# Mutational analysis of a nanobody designed against BolA

The target was the BolA protein from Pseudomonadota.

Target sequence: MNKHLDTKNKIEQILLTWGATKVTVTDNSHLHVGHEGAKSGGGHFAVWVQSPEFNGLSRIKSHRLVYQQLNQLFTSGAIHALEVDATS

Starting nanobody (VHH), numbered sequentially along the chain: QLQLVESGGGLVQPGGSLRLSCAASGFTLSKYYMAWVRQPHGKGLEYIAQILPGINVMYYSDSVKGRFTISRDNAKNTLYLQMNSLKPEDTAMYYCAKSKDEDSDEYGYKGQGTQVTVSS

In silico complex, binder last:
């Protein structure tokens, strides 16, 4: 099983379970070969996430909220870098 | 004394690449919400890439998504913007910006800028 496919699916599942109304996850790891992140085996992902939880939040607070849901994947090294587009 | 010094701009053909650098002094760059901001001649500021303090969570505007990459090197206290597949509409003055506070996306300081010109 492709390790980054597992991670992509986990990101989607975690965010939907948390309460996001729509989630799209893209694996962009191929665009970052040779960077420090590639050494750890962690992936580079982009997520577009829609949730009413973002209403009234600044961008940094919305991004922190997304990070909080995915913290274990950062800690385990499954995610090296995450691009976030958060929409209420 | 806070200082942000942008470099790496220049003249490049469409489809080309540039890497911008922003050397920070007087503060620890990774503690702040950092951004690349651009201003085309005669137009307003556009926040094109942003990165969270201490973690690799990033935002890109639709105009640059997929083409530009923000990153940082904490040992060098330096922010980067890798710019690929450059287009004439990317022509602008590029600035590095630091948030006022560690938990704010309100910017309190921006450098002097580096010019990027994309032309045949």

All structures and binding effects described here were predicted by computation, and none was measured experimentally.

## 1. Y59Q and D103Q

With Y59Q and D103Q, the nanobody was predicted to grip the target less well. Binder Y59 had rested against target R59 and H63, and glutamine kept both contacts while adding a hydrogen bond to H63. Binder Q103 gave up the aspartate's marginal contact with target R64. The new bond may not have compensated for losing an aromatic ring, a negative charge or both. The starting design remained the parent.

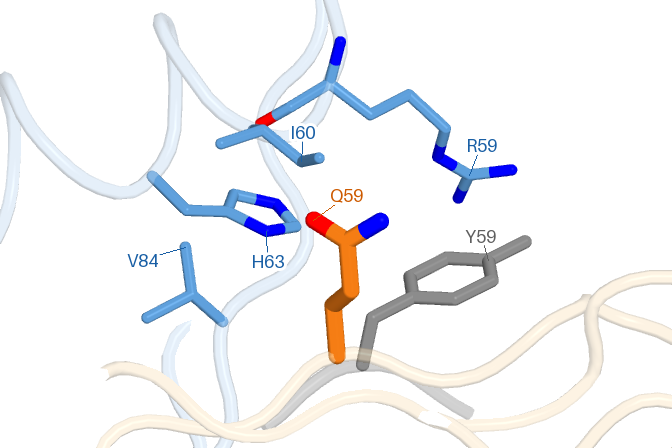
Y59Q is shown with target R59, I60, H63 and V84 (old side chain gray, new side chain orange, target residues blue). Only one of the repeated predictions is pictured each time, with dashes for its possible hydrogen bonds; the discussion ignores those that don't recur across predictions.

## 2. M58H and E102Q

Under M58H and E102Q, the modelled interface became much weaker, and the variant could not be placed reliably. Binder M58 had lain against target A81 and formed main-chain hydrogen bonds with L82 and V84 of the same strand, whereas binder E102 had no stable partner. A more rigid, polar histidine may have disturbed this strand pairing, although the mutations were not separated.

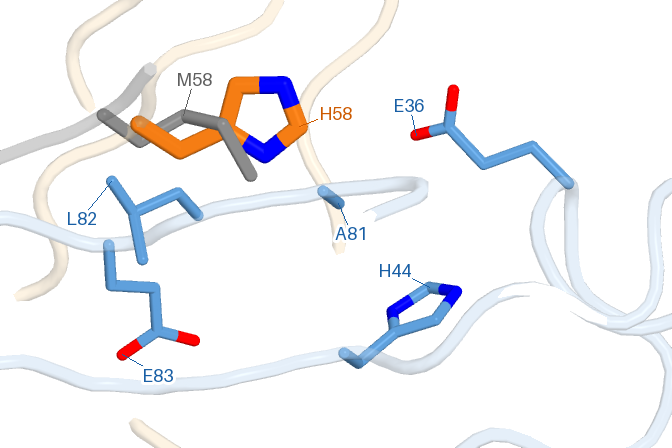
M58H is shown with target E36, H44, A81, L82 and E83.

## 3. I55P and D105Y

After I55P and D105Y, affinity for the target was expected to decrease sharply. In the parent, binder I55 contacted target Y67, and binder D105 contacted target I60. Proline restricts the backbone, and tyrosine replaces a small acid with a bulky ring, but without a dependable model of the complex the loss could not be traced to either. Neither mutation was kept.

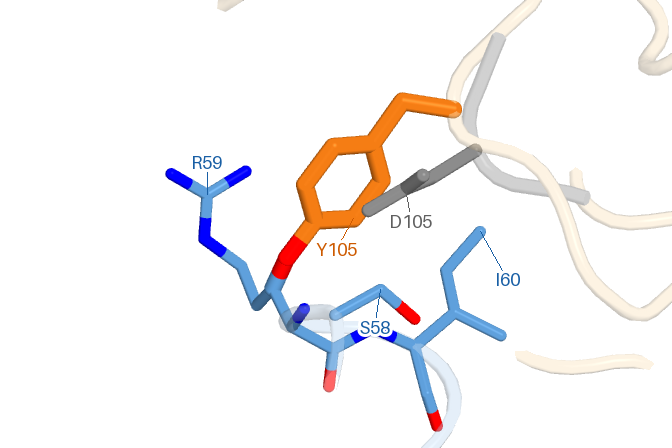
D105Y is shown beside target S58, R59 and I60.

## 4. Y33W and P53A

With Y33W and P53A, the binder was predicted to hold the target better. Binder W33 leaned on target I60 as tyrosine had, and binder residue 53 had no persistent contact before or after. Elsewhere, binder D105 lost its packing against I60. The larger indole may have covered the isoleucine better, or removing proline may have relaxed the loop, but the contacts did not settle this. The variant became the parent.

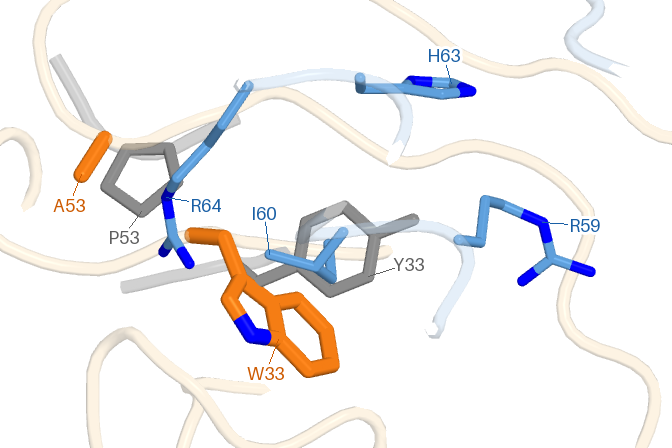
Y33W and P53A are shown with target R59, I60, H63 and R64.

## 5. D103E and D105A

Under D103E and D105A, the computed interface weakened greatly, and no reliable binding mode emerged. In the new parent, binder D105 touched and hydrogen-bonded to target S58, while binder D103 only grazed target R64. Alanine cannot form a side-chain hydrogen bond, which offered a plausible explanation, though lengthening residue 103 could also have contributed.

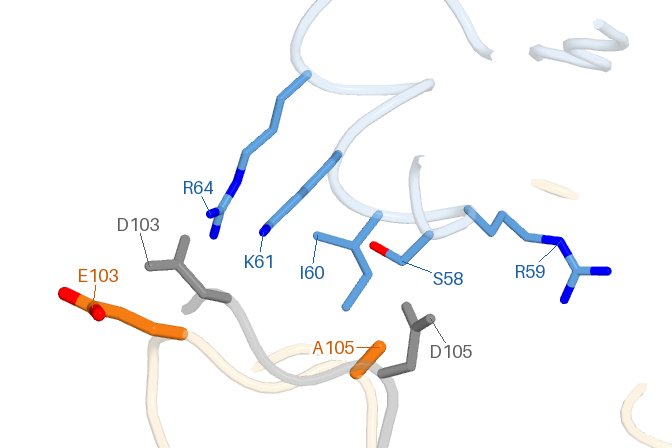
D103E and D105A are shown with target S58, R59, I60, K61 and R64.

## 6. W33Y and I55V

Following W33Y and I55V, predicted affinity stayed about the same. The restored binder Y33 still met target I60 and added packing and a hydrogen bond with target R64. Binder V55, although smaller than isoleucine, still reached target Y67. Both positions appeared to tolerate conservative changes, unless opposing effects had cancelled. The parent kept W33 and I55.

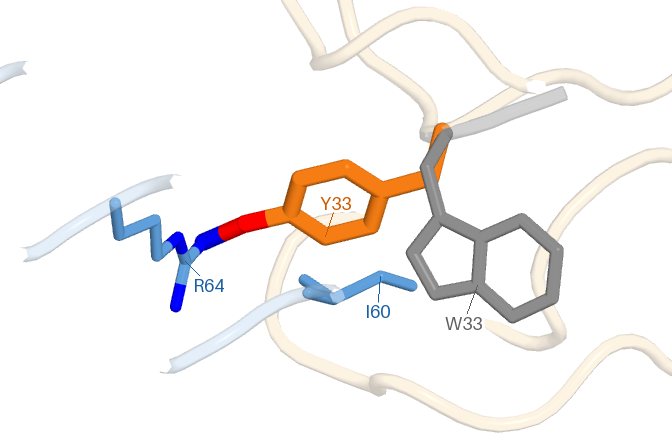
W33Y is shown beside target I60 and R64.

## 7. N56V and V57I

With N56V and V57I, the binder's predicted grip was far worse and its placement uncertain. Binder N56 had hydrogen-bonded to the backbone of target H80, contacted target A81 and paired through its main chain with target L82. Binder V57 had sat among target H63, Y67, F74 and V84. Valine at 56 lacks the hydrogen-bonding amide, and isoleucine at 57 may have crowded this largely hydrophobic pocket. Either could have dislodged the segment.

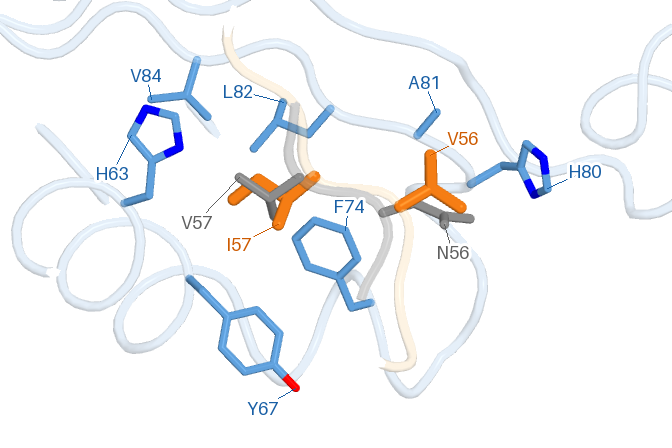
N56V and V57I are shown with target H63, Y67, F74, H80, A81, L82 and V84.

## 8. L52N and D103P

Under L52N and D103P, the interface was predicted to become much weaker, with no trustworthy bound structure. Binder L52 had spanned I60, H63 and R64 on the target helix, whereas binder D103 had only brushed R64. Asparagine is close to leucine in size but polar, and probably suited that packing surface poorly. Proline may also have distorted the loop around 103.

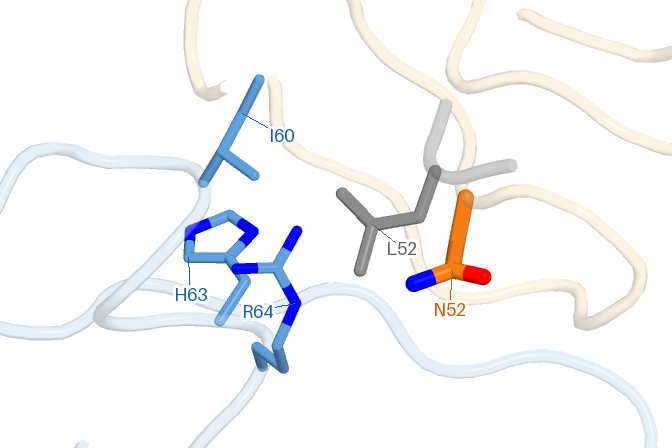
L52N is shown with target I60, H63 and R64.

## 9. M58W and E102Q

After M58W and E102Q, computed affinity fell steeply, and the complex could not be modelled with confidence. Tryptophan put a bulky ring where the flexible binder M58 had contacted target A81 and paired with target L82 and V84. Binder E102 had made only slight contact with target R64. The result resembled variant 2, but both carried E102Q, so a poor fit of rings at 58 could not be distinguished from loss of the charge at 102.

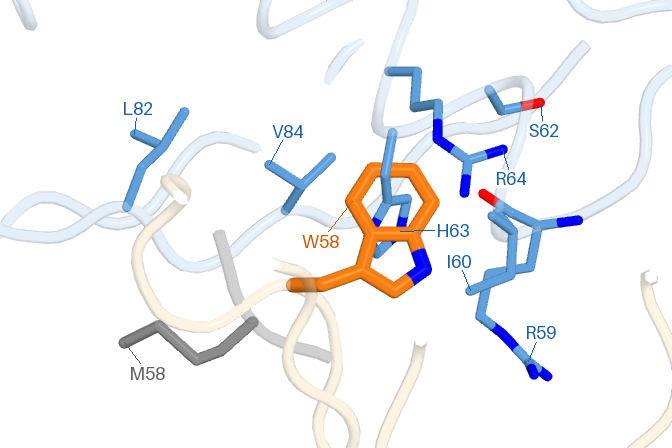
M58W is overlaid on the parent's pose, with target residues including R59, H63, L82 and V84.

## 10. V57E and D103Q

With V57E and D103Q, the nanobody was expected to bind far more weakly, and no convincing orientation was found. Glutamate introduced a charge where binder V57 had nestled among target H63, Y67, F74 and V84. Stripping water from a carboxylate is costly, making this a likely cause. Neutralizing binder D103, at the fringe of target R64, may have added to the loss.

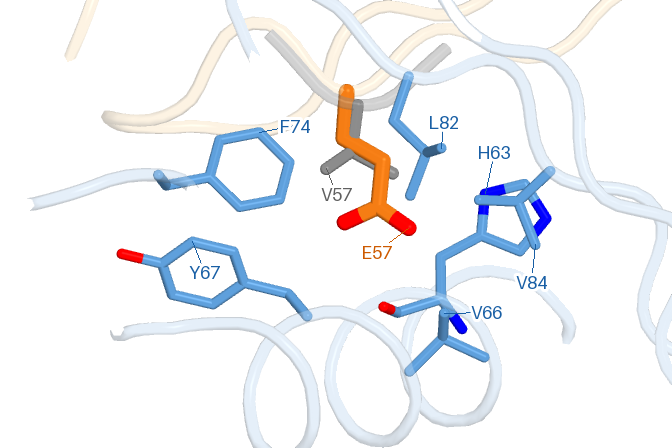
V57E is overlaid on the parent's pose, with target H63, V66, Y67, F74, L82 and V84.

## 11. S30T and Y107I

Under S30T and Y107I, the modelled interface became stronger. Neither binder position made a lasting contact with the target, before or after mutation. However, binder D103 gained a backbone hydrogen bond with target K61. The benefit was therefore presumably indirect, perhaps through a shift in the loop carrying D103, and could not be assigned to one mutation. Both were carried forward.

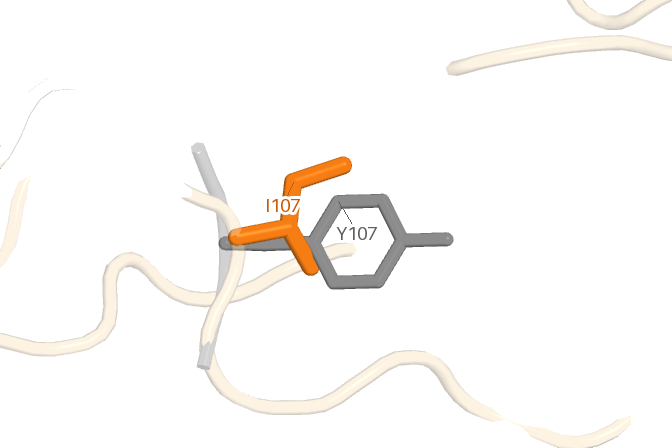
Y107I is shown with no target residue near enough to be drawn.

## 12. Y59H and D105N

Following Y59H and D105N, affinity was predicted to decrease. Binder H59 preserved the tyrosine's contacts with target R59 and H63 and added a hydrogen bond to target D85. Binder D105 had by now both a hydrogen bond to target S58 and a salt bridge with target K61, whereas neutral N105 merely skimmed target S58 and I60. Packing was also lost between binder L52 and target R64, and between binder V57 and target H63. These losses apparently outweighed a new salt bridge from binder E102 to target R64 and relief of the like-charge approach between binder D62 and target D85.

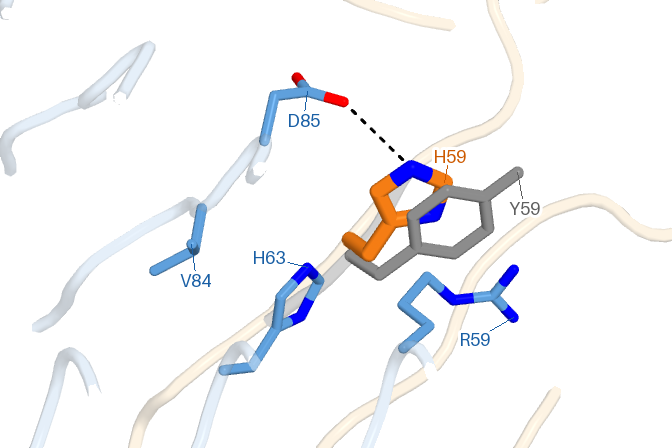
Y59H is shown with target R59, H63, V84 and D85.

## 13. I55P and D101E

With I55P and D101E, the binder was predicted to grip the target better. Binder P55 reached target F74 as well as Y67, the isoleucine's partner, consistent with proline's tendency to stack against aromatic rings. Binder residue 101 had no steady partner in either form. Binder M58 gained packing with target L82, binder E102 formed a salt bridge with target R64, and binder D62 no longer lay near the like-charged target D85. In exchange, binder Y59 and D105 lost packing with target H63 and S58, respectively.

This variant became the parent. Its tolerance of proline suggested that the loss in variant 3 arose from D105Y or from the earlier sequence background.

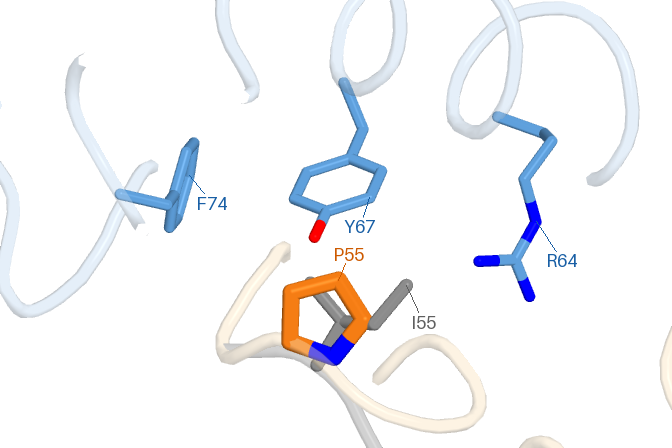
I55P is shown with target R64, Y67 and F74.

## 14. L52T and N56Q

Under L52T and N56Q, the computed interface became much weaker. Binder L52 had covered target I60, H63 and R64, but the shorter threonine scarcely reached H63. Binder Q56 retained the contacts with target A81 and L82, although its hydrogen bond to target H80 no longer went to the backbone. The links from binder E102 to target R64 and from binder D103 to target K61 also disappeared. Lost packing at 52 would agree with variant 8, but the longer amide at 56 may have mattered too.

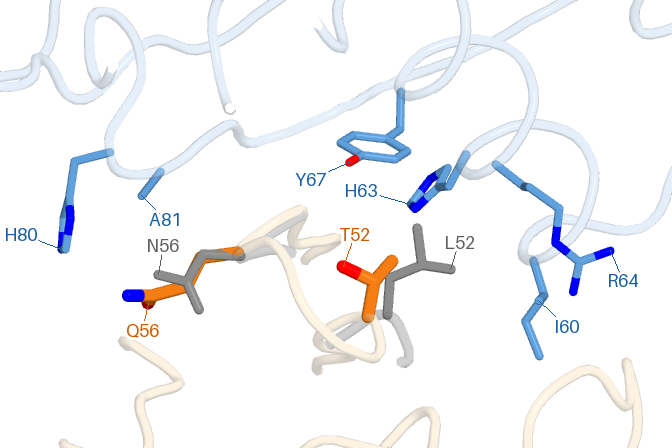
L52T and N56Q are shown with target I60, H63, R64, Y67, H80 and A81.

## 15. V57A and M58D

After V57A and M58D, expected affinity dropped markedly, leaving no credible model of the complex. Alanine probably underfilled the pocket that binder V57 had occupied among target H63, Y67, F74 and V84. Aspartate, a poor strand former, placed a charge where binder M58 had met the nonpolar target A81 and L82. Either change could have undermined the main-chain pairing.

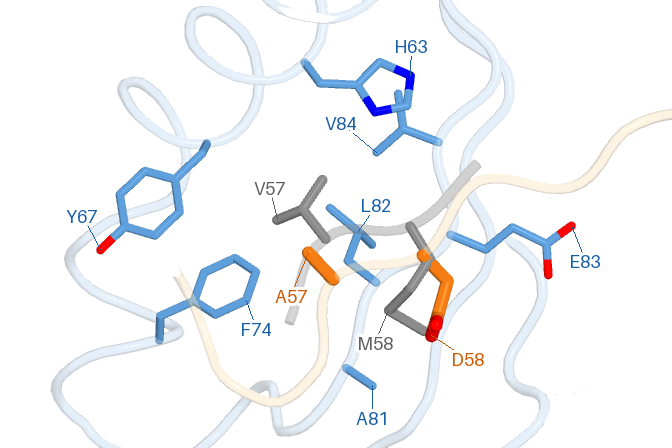
V57A and M58D are overlaid on the parent's pose, with target H63, Y67, F74 and A81 through V84.

## 16. W33Y and L52E

With W33Y and L52E, the predicted hold on the target was far worse. Binder Y33 kept the contact with target I60 and again hydrogen-bonded to target R64. Binder E52 exchanged the leucine's broad packing for a salt bridge with R64, while binder E102 lost its own bridge to that arginine. Binder V57 also parted from target H63, and binder D103 lost its bond to target K61. Because W33Y had been tolerated in variant 6, the charge at 52 was the likelier cause. The parent was retained.

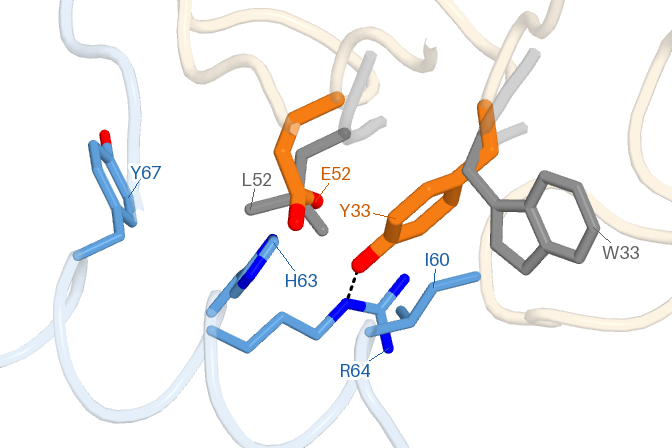
W33Y and L52E are shown with target I60, H63, R64 and Y67.

## Final design and target preferences

Variant 13 was the best design and was predicted to bind far better than the starting nanobody. It carried S30T, Y33W, P53A, I55P, D101E and Y107I.

Final sequence: QLQLVESGGGLVQPGGSLRLSCAASGFTLTKYWMAWVRQPHGKGLEYIAQILAGPNVMYYSDSVKGRFTISRDNAKNTLYLQMNSLKPEDTAMYYCAKSKEEDSDEIGYKGQGTQVTVSS

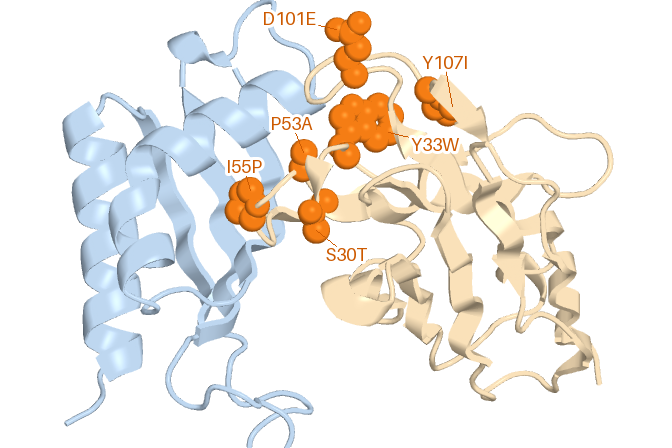
The final complex is shown with the target in pale blue, the binder in pale orange and side chains differing from the start as orange spheres.

The predictions favored a binder that paired its backbone with the target strand at L82 and V84 while covering the neighboring helix with nonpolar side chains. The core comprised binder L52 on target I60, H63 and R64, the short amide of binder N56 at the backbone of target H80, a compact V57 in the pocket beside target Y67 and F74, and a flexible M58 along the strand. Every variant altering this core fared far worse, although mutations always came in pairs, so individual requirements remained inferences.

Around the core, the models favored aromatic binder residues at 33 and 59, facing target I60 and R59, and proline or another modest nonpolar residue at 55. Acidic binder residues at 102, 103 and 105 complemented target K61 and R64, while binder Q50, Y60 and K65, which were never varied, engaged target R59, E83 and D85. The predictions argued against polar residues at binder position 52, altered size or charge at 56 and 57, rings or acids at 58, and removal of the aspartate at 105. They also disfavored trading established packing for a new hydrogen bond or salt bridge.